# Mutating a helical minibinder against an Afifella Hpt domain

The binder covered a mostly helical surface of an Hpt domain-containing protein from Afifella. That surface ran from a nonpolar patch of prolines and leucines, bordered by arginines, across a stretch rich in glycine and alanine to an acidic edge. The binder, 76 residues long, lay against it with two helices.

Target sequence: MQDDPLLPLKKRFAERCGSDLARLRQLSPHAIEDIPQIISLVHGLAGAGGTFGFPAVSDRASALEDLLGLEVAERQDVSGAYDDLCEELAKTRHPAD

Starting binder sequence: SEKEAEQAAQLAHILRTLPEIYRYHAKKRIKRKVEKRKGLSDEQREEFRRELEEKAAIQFRGLAEEAAEVHAEENQ

Backbone model:
Amino acid sequence: MQDDPLLPLKKRFAERCGSDLARLRQLSPHAIEDIPQIISLVHGLAGAGGTFGFPAVSDRASALEDLLGLEVAERQDVSGAYDDLCEELAKTRHPAD
Amino acid sequence: SEKEAEQAAQLAHILRTLPEIYRYHAKKRIKRKVEKRKGLSDEQREEFRRELEEKAAIQFRGLAEEAAEVHAEENQ
């Protein structure tokens, strides 16, 4: 029996993490046409992750959002930040029971 | 039932307090983003903070709409 009143919202966020991971794996941070959708996804994850108990997702999404806000020439290791976020999202598919 | 009444009351409490929880985390994230941005004048830094705060307010409205939808679904 659970008494966590945030549970429905946390479950919905975890489902979003799964669908966002799948979408991010189809997109590329090096494809200019994909950037607007990537920014939209990471902005949502960065803003909601801490609230729903996934601070690492929020941190990784925020870091990638920061990089995508820079001039293209100044974006250091975008692929690494992208992979780090995907790794954190994948962890939400294996929660502690 | 008593269990259902408790869950409804807890969810209603969350919907009343969700703005405070969200704003707490948004304030911390905005502070970090502002501190990480180098080379800004004081005026530019304050403008950047205001832009981030406005984006957070828009995002919260979307989250609040989502929470209302989840609440309605859980009380069907």

All structures and binding outcomes here were computed, and none was measured in an assay. Each step mutated the best design so far and was compared with it. Residues belong to the binder unless marked as the target's.

## 1. Lys33Ile

Lys33, in helix 1, hydrogen-bonded to target Ser62 and formed salt bridges with target Glu65 and Asp66. With Lys33Ile, the modelled complex seemed more loosely bound. Isoleucine could not be placed reliably, but a nonpolar side chain probably left the acidic edge without a partner.

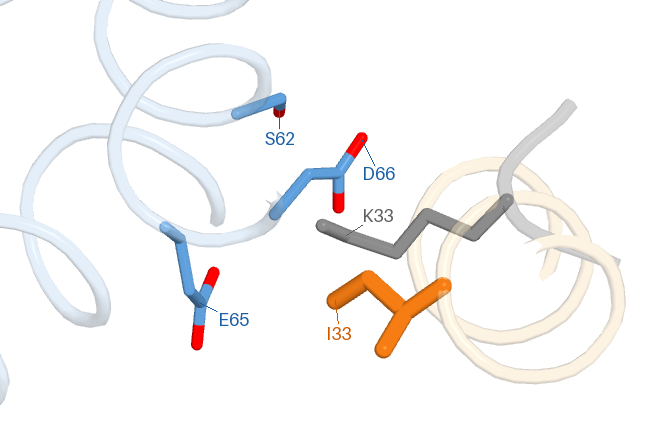
Lys33Ile near target Ser62, Glu65 and Asp66, with the old side chain gray, the new one orange and target residues blue. These views use one predicted model apiece and draw its polar contacts as dashes; the text follows the consensus of the predictions, so the two can differ.

## 2. Ile21Val

Ile21, in helix 1, rested against target Thr51. Bearing Ile21Val, the binder was predicted to bind more strongly, and the mutation was kept. Valine reached target Leu6 as well as Thr51, and Thr17 met target Pro5 and Leu6, although Glu66 lost its salt bridge to target Arg12. The smaller side chain may have let the helix settle closer.

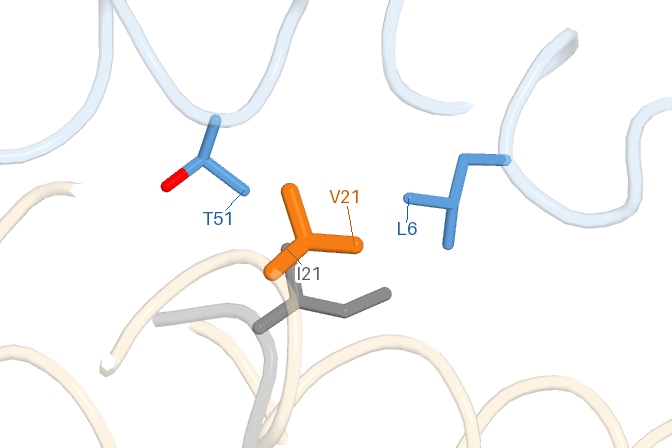
Ile21Val with target Leu6 and Thr51.

## 3. His13Arg

His13, in helix 1, lay against Pro5 in a target loop. The His13Arg variant gained predicted affinity and was carried forward. Arginine only grazed that proline, so the contacts did not explain the gain, though nearby acidic target residues may have favored a positive charge.

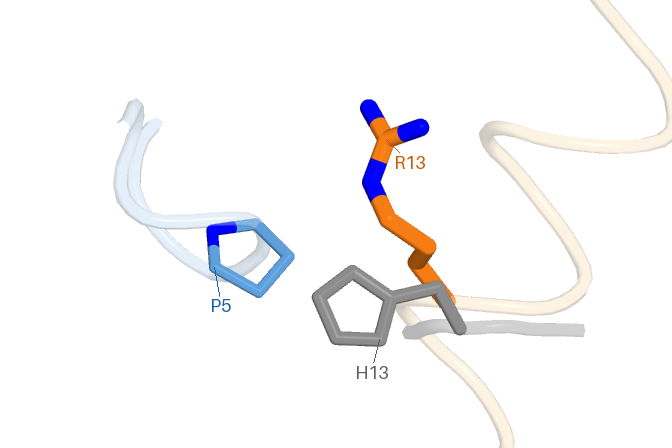
His13Arg with target Pro5.

## 4. Glu4Ala, Glu20Arg and Tyr22Phe

In helix 1, Glu4 and Glu20 had no lasting target contact, while Tyr22 brushed target Gly47 and Thr51. Following these mutations, the binder was expected to bind more tightly, and all three were retained. Their contacts were essentially unchanged. Reduced negative charge or removal of the hydroxyl might have helped, but no single mutation could be credited.

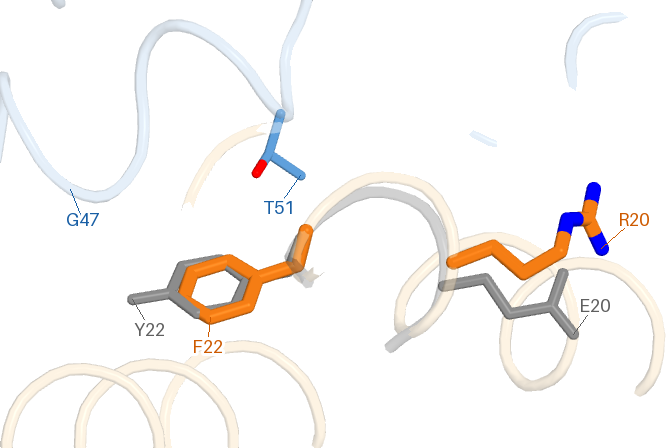
Tyr22Phe and Glu20Arg, with target Gly47 and Thr51.

## 5. Lys33Tyr

Lys33 still engaged target Ser62, Glu65 and Asp66. With tyrosine in its place, the binder plausibly bound far worse, according to the prediction. Tyrosine hydrogen-bonded to target Ser62 and Glu65 and leaned on Ser62 and Asp66, but formed no salt bridges. Together with Lys33Ile, this suggested that the site needed positive charge.

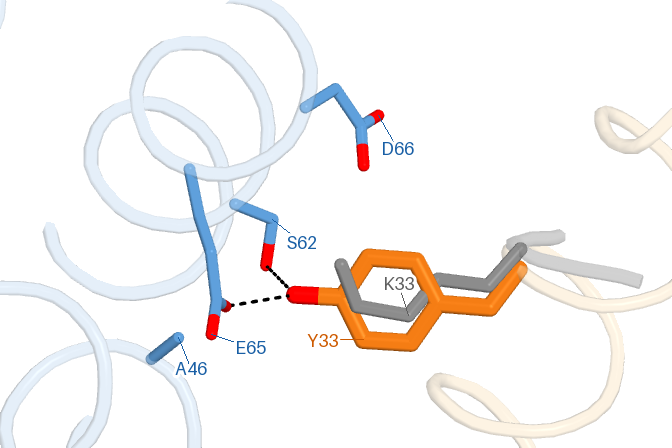
Lys33Tyr with target Ala46, Ser62, Glu65 and Asp66.

## 6. Arg13Lys and Ala67Lys

Arg13 now formed a salt bridge with target Asp3 and touched target Pro5; Ala67, in helix 2, sat against target Leu9. The computed affinity of the double mutant trailed that of the best design so far by a wide margin. Lys13 lost the bridge, while Lys67 still met target Leu9. Leu18 gained that leucine, but Val70 lost target Pro8 and Leu9, and Glu73 its bridge to target Arg12. Crowding at position 67 was a possible cause, inseparable here from the change at 13.

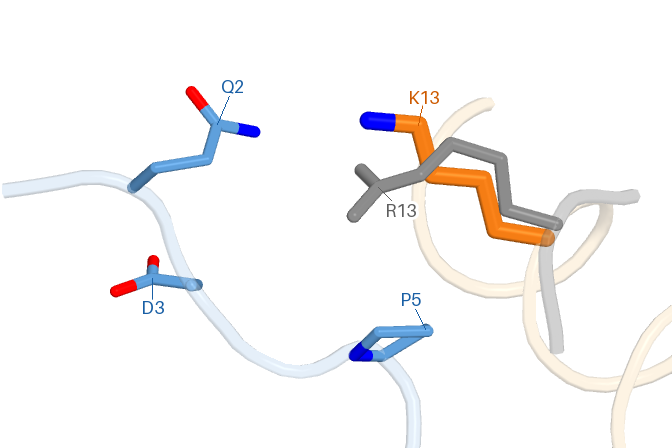
Arg13Lys with target Gln2, Asp3 and Pro5.

## 7. His25Ser, Ala67Asn and Val70Leu

His25, in helix 1, hydrogen-bonded to the backbone of target Gly50 and lay over Gly50 and Thr51. Ala67 touched target Leu9, and Val70 touched target Pro8, Leu9 and Arg12. With these three mutations, the modelled complex seemed much more loosely bound. None of the new side chains had a trustworthy placement. Shortening residue 25 or enlarging the other two could have been responsible.

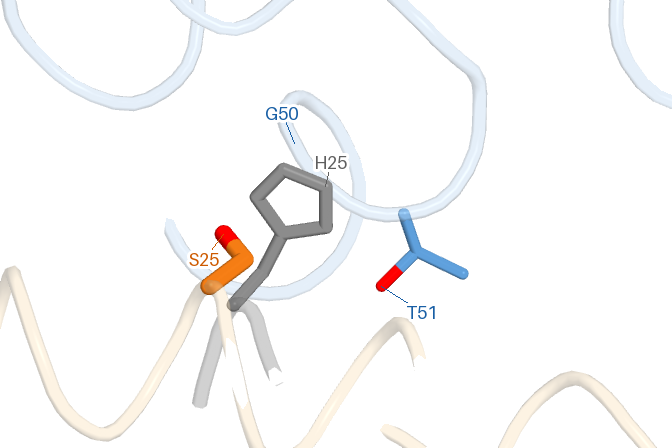
His25Ser with target Gly50 and Thr51.

## 8. Leu63His and Glu73Met

In helix 2, Leu63 contacted target Phe52 and Glu73 formed a salt bridge with target Arg12. Bearing both substitutions, the binder was predicted to bind less strongly. Histidine stayed against the phenylalanine, while methionine found no steady partner. The lost bridge, a polar ring at a nonpolar site, or both may have accounted for the decline.

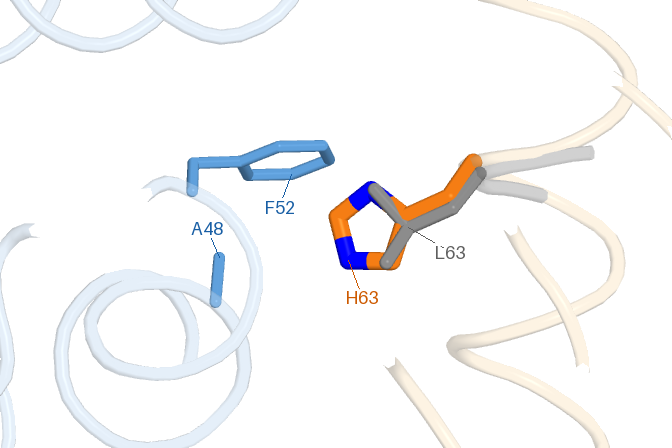
Leu63His with target Ala48 and Phe52.

## 9. Leu18Phe

Leu18, in helix 1, nestled against target Leu6 and Phe52. The Leu18Phe variant lost predicted affinity. The ring kept target Phe52 but traded Leu6 for Thr51, suggesting that shape mattered here beyond simple hydrophobicity.

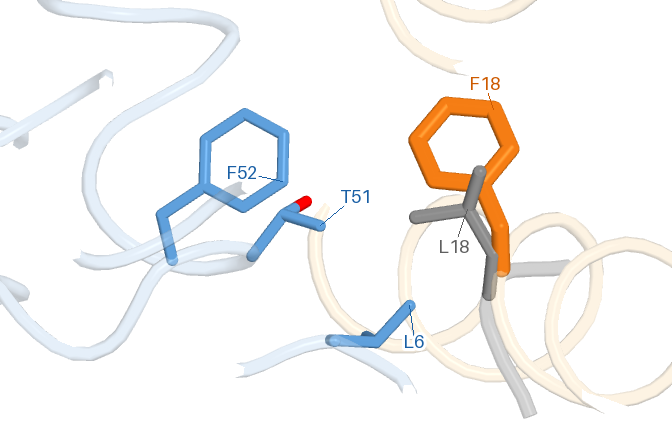
Leu18Phe with target Leu6, Thr51 and Phe52.

## 10. Arg29His

Arg29, in helix 1, hydrogen-bonded to the backbone of target Ala46 and lay along Ala46 and Gly47. Following Arg29His, the binder was expected to bind far less tightly. Histidine only skimmed target Ala46, Ser58 and Ser62, probably lacking the reach to make the backbone bond.

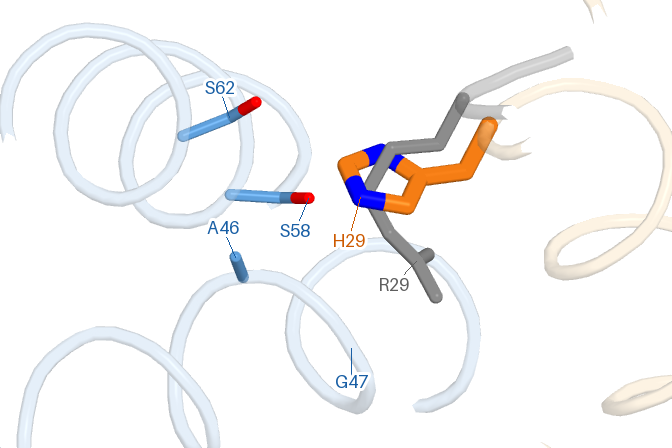
Arg29His with target Ala46, Gly47, Ser58 and Ser62.

## 11. Glu66Lys

Glu66, in helix 2, made only glancing contact with target Leu9 and Arg12. With Glu66Lys in place, the modelled binder plausibly bound about the same, and the mutation was not kept. Lysine brought a like charge near target Arg12, and Val70 lost target Pro8. The flexible side chain may have softened any repulsion.

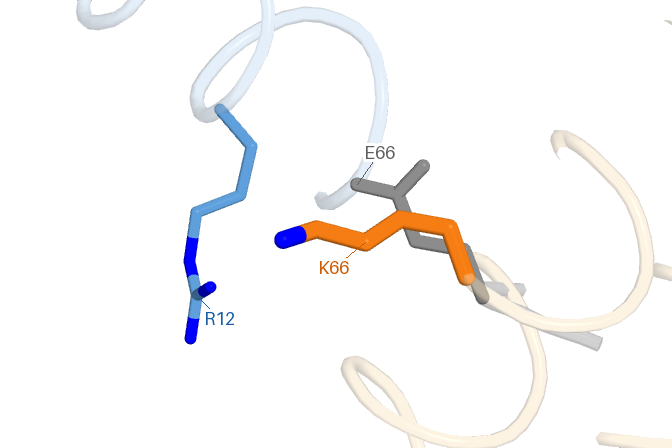
Glu66Lys with target Arg12.

## 12. Val70Ala

Val70, in helix 2, covered target Pro8, Leu9 and Arg12. The predicted affinity with Val70Ala roughly equalled that of the best design so far, so valine stayed. Alanine retained only target Arg12, and Ile14 lost target Pro5. These contacts apparently contributed little.

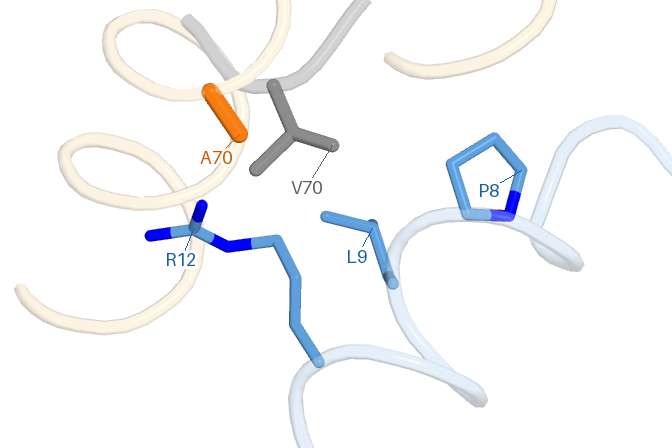
Val70Ala with target Pro8, Leu9 and Arg12.

## 13. Ile14Met and Pro19Arg

In helix 1, Ile14 touched target Pro5, and Pro19 had no stable target contact. With both mutations, the modelled complex seemed more tightly bound, and this became the best design so far. Met14 reached target Leu9, as did Leu18, while Arg19 stayed clear of the target. Better nonpolar packing or removal of a helix-disrupting proline could have explained the gain.

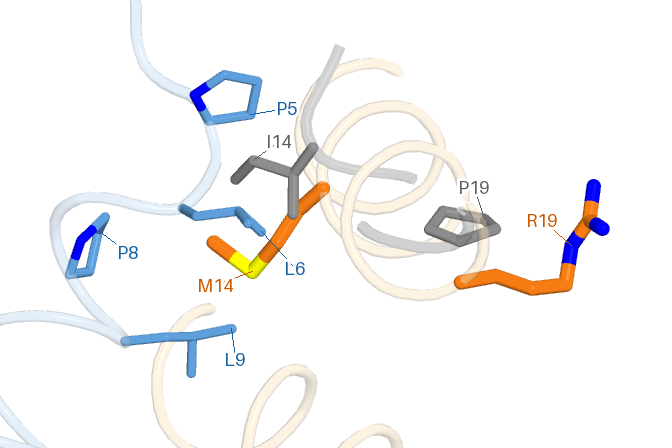
Ile14Met and Pro19Arg, with target Pro5, Leu6, Pro8 and Leu9.

## 14. Thr17Val

Thr17, in helix 1, rested on target Pro5 and Leu6. Bearing Thr17Val, the binder had essentially unchanged predicted strength, and threonine was retained. The similarly shaped valine made the same contacts, implying that the hydroxyl mattered little.

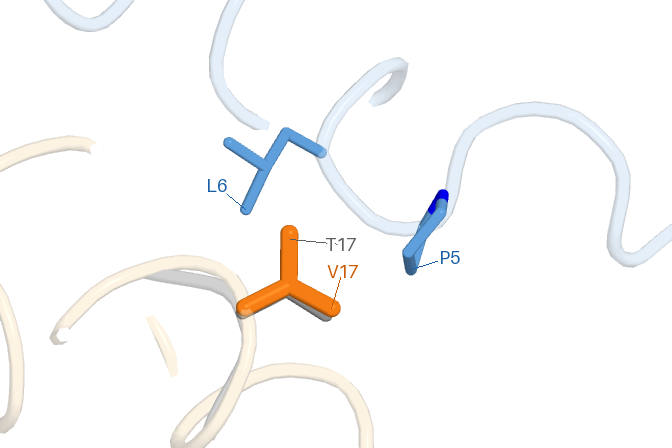
Thr17Val with target Pro5 and Leu6.

## 15. Ala67His

Ala67 faced target Leu9. The Ala67His variant lost a great deal of predicted affinity. Histidine still touched that leucine, but Val70 shifted from it to target Arg12, and salt bridges from Arg29 to target Glu65 and from Glu73 to target Arg12 disappeared. A larger residue probably displaced the binder, consistent with the variants containing lysine or asparagine here.

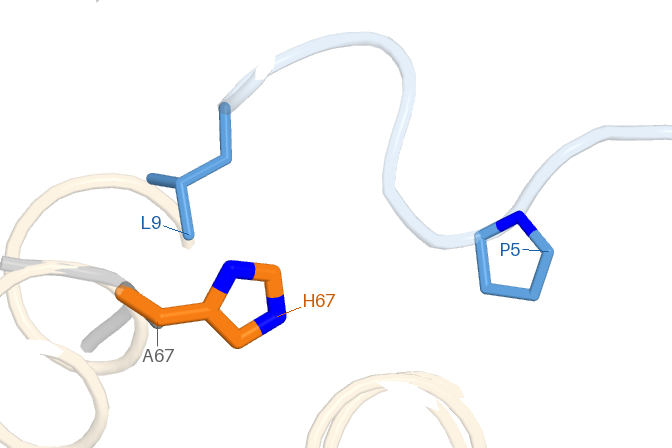
Ala67His with target Pro5 and Leu9.

## 16. Met14Val

Met14 lay against target Leu9. Following Met14Val, the binder was expected to bind about as tightly as before, and methionine stayed. Valine only brushed target Pro5 and Leu6; Leu18 lost target Leu9, and Val70 gained target Arg12. Methionine's reach thus seemed dispensable, hinting that Pro19Arg had mattered in step 13.

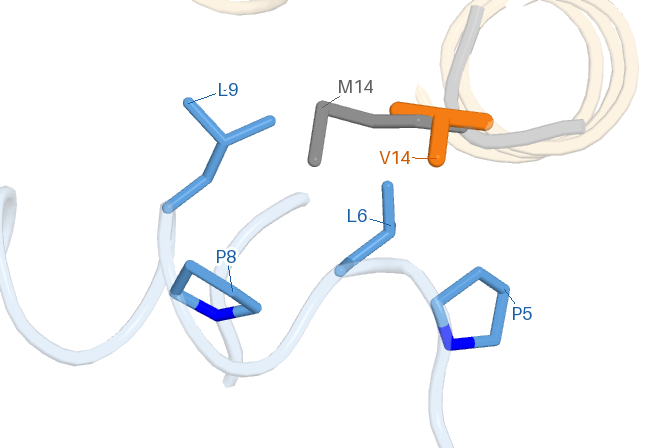
Met14Val with target Pro5, Leu6, Pro8 and Leu9.

## 17. Met14Leu, Leu18Ile and Arg29Gln

Met14 touched target Leu9, and Leu18 touched target Leu6, Leu9 and Phe52. Arg29 bonded to the backbone of target Ala46 and bridged to target Glu65. With all three replaced, the modelled binder plausibly bound far worse. Leu14 moved to target Pro5, Ile18 lost target Phe52, and Gln29 hydrogen-bonded only to target Ser58. Among other shifts, Lys36 lost its bridge to target Asp66. Step 10 made the loss of Arg29 a likely contributor, though it was not isolated here.

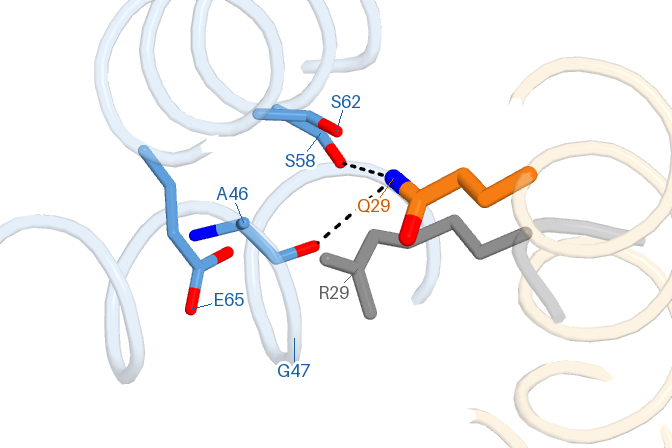
Arg29Gln with target Ala46, Gly47, Ser58, Ser62 and Glu65.

## 18. Thr17Val and Lys31Glu

Thr17 contacted target Pro5 and Leu6, while Lys31, also in helix 1, had no persistent partner on the target. The computed affinity of this pair about matched that of the best design so far, and neither was kept. Valine preserved the contacts, Val70 gained target Arg12, and Glu31 remained unengaged, probably too remote for its charge to matter.

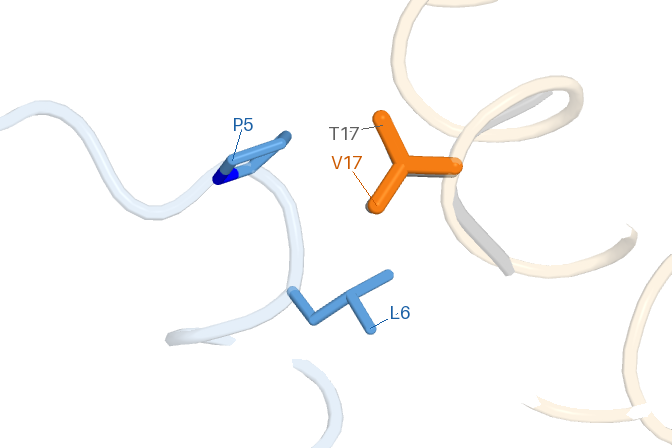
Thr17Val with target Pro5 and Leu6.

## 19. Glu6Arg

Glu6, early in helix 1, made no sustained target contact. With Glu6Arg, the modelled complex seemed about as tightly bound, and the mutation was set aside. Arginine also stayed away from the target, although Val70 picked up target Arg12. Added positive charge alone was apparently not enough at this distance.

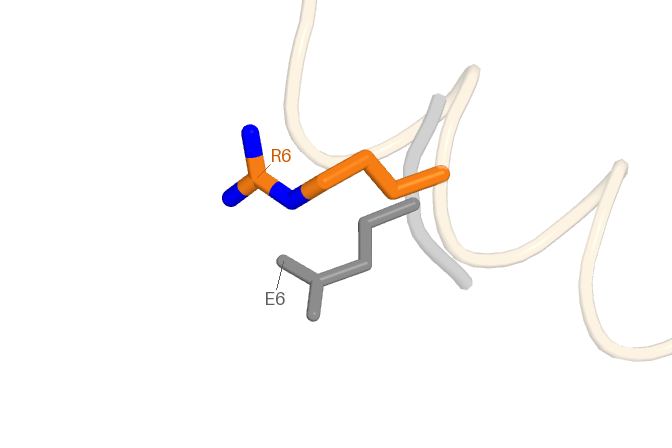
Glu6Arg, with no target residue close enough to be drawn.

## The final design and what the target wanted

The best design came from step 13 and carried Glu4Ala, His13Arg, Ile14Met, Pro19Arg, Glu20Arg, Ile21Val and Tyr22Phe. It was predicted to bind far better than the start, with a confidently modelled interface.

Final binder sequence: SEKAAEQAAQLARMLRTLRRVFRYHAKKRIKRKVEKRKGLSDEQREEFRRELEEKAAIQFRGLAEEAAEVHAEENQ

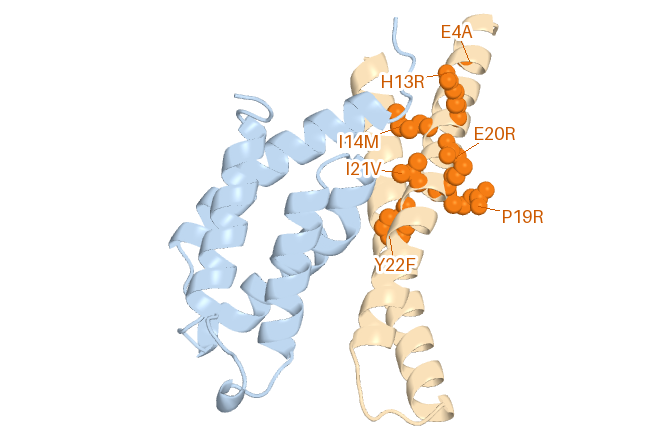
The final complex, with the target pale blue, the binder pale orange and side chains that differ from the start as orange spheres.

At the acidic edge, the predictions favored long, positive side chains: Arg29 reaching the backbone of target Ala46 and the side chain of Glu65, and Lys33 pairing with target Glu65 and Asp66. Lys36 also bridged to target Asp66 but was never varied. Across the glycine-rich stretch, His25 and Gln59 hydrogen-bonded to the target backbone, though neither was tested alone.

On the nonpolar patch, the predictions favored closely fitting residues: Leu18 against target Leu6, Leu9 and Phe52, Val21 against target Leu6 and Thr51, and a small Ala67 against target Leu9. Arginine was preferred to histidine at 13. Leu63 on target Phe52 and Glu73 on target Arg12 were supported only as a pair. Positions 6, 14, 17, 31, 66 and 70 each tolerated some change.

The predictions argued against removing the positive side chains at 29 and 33, placing an aromatic ring at 18, and putting a larger, polar residue at 67.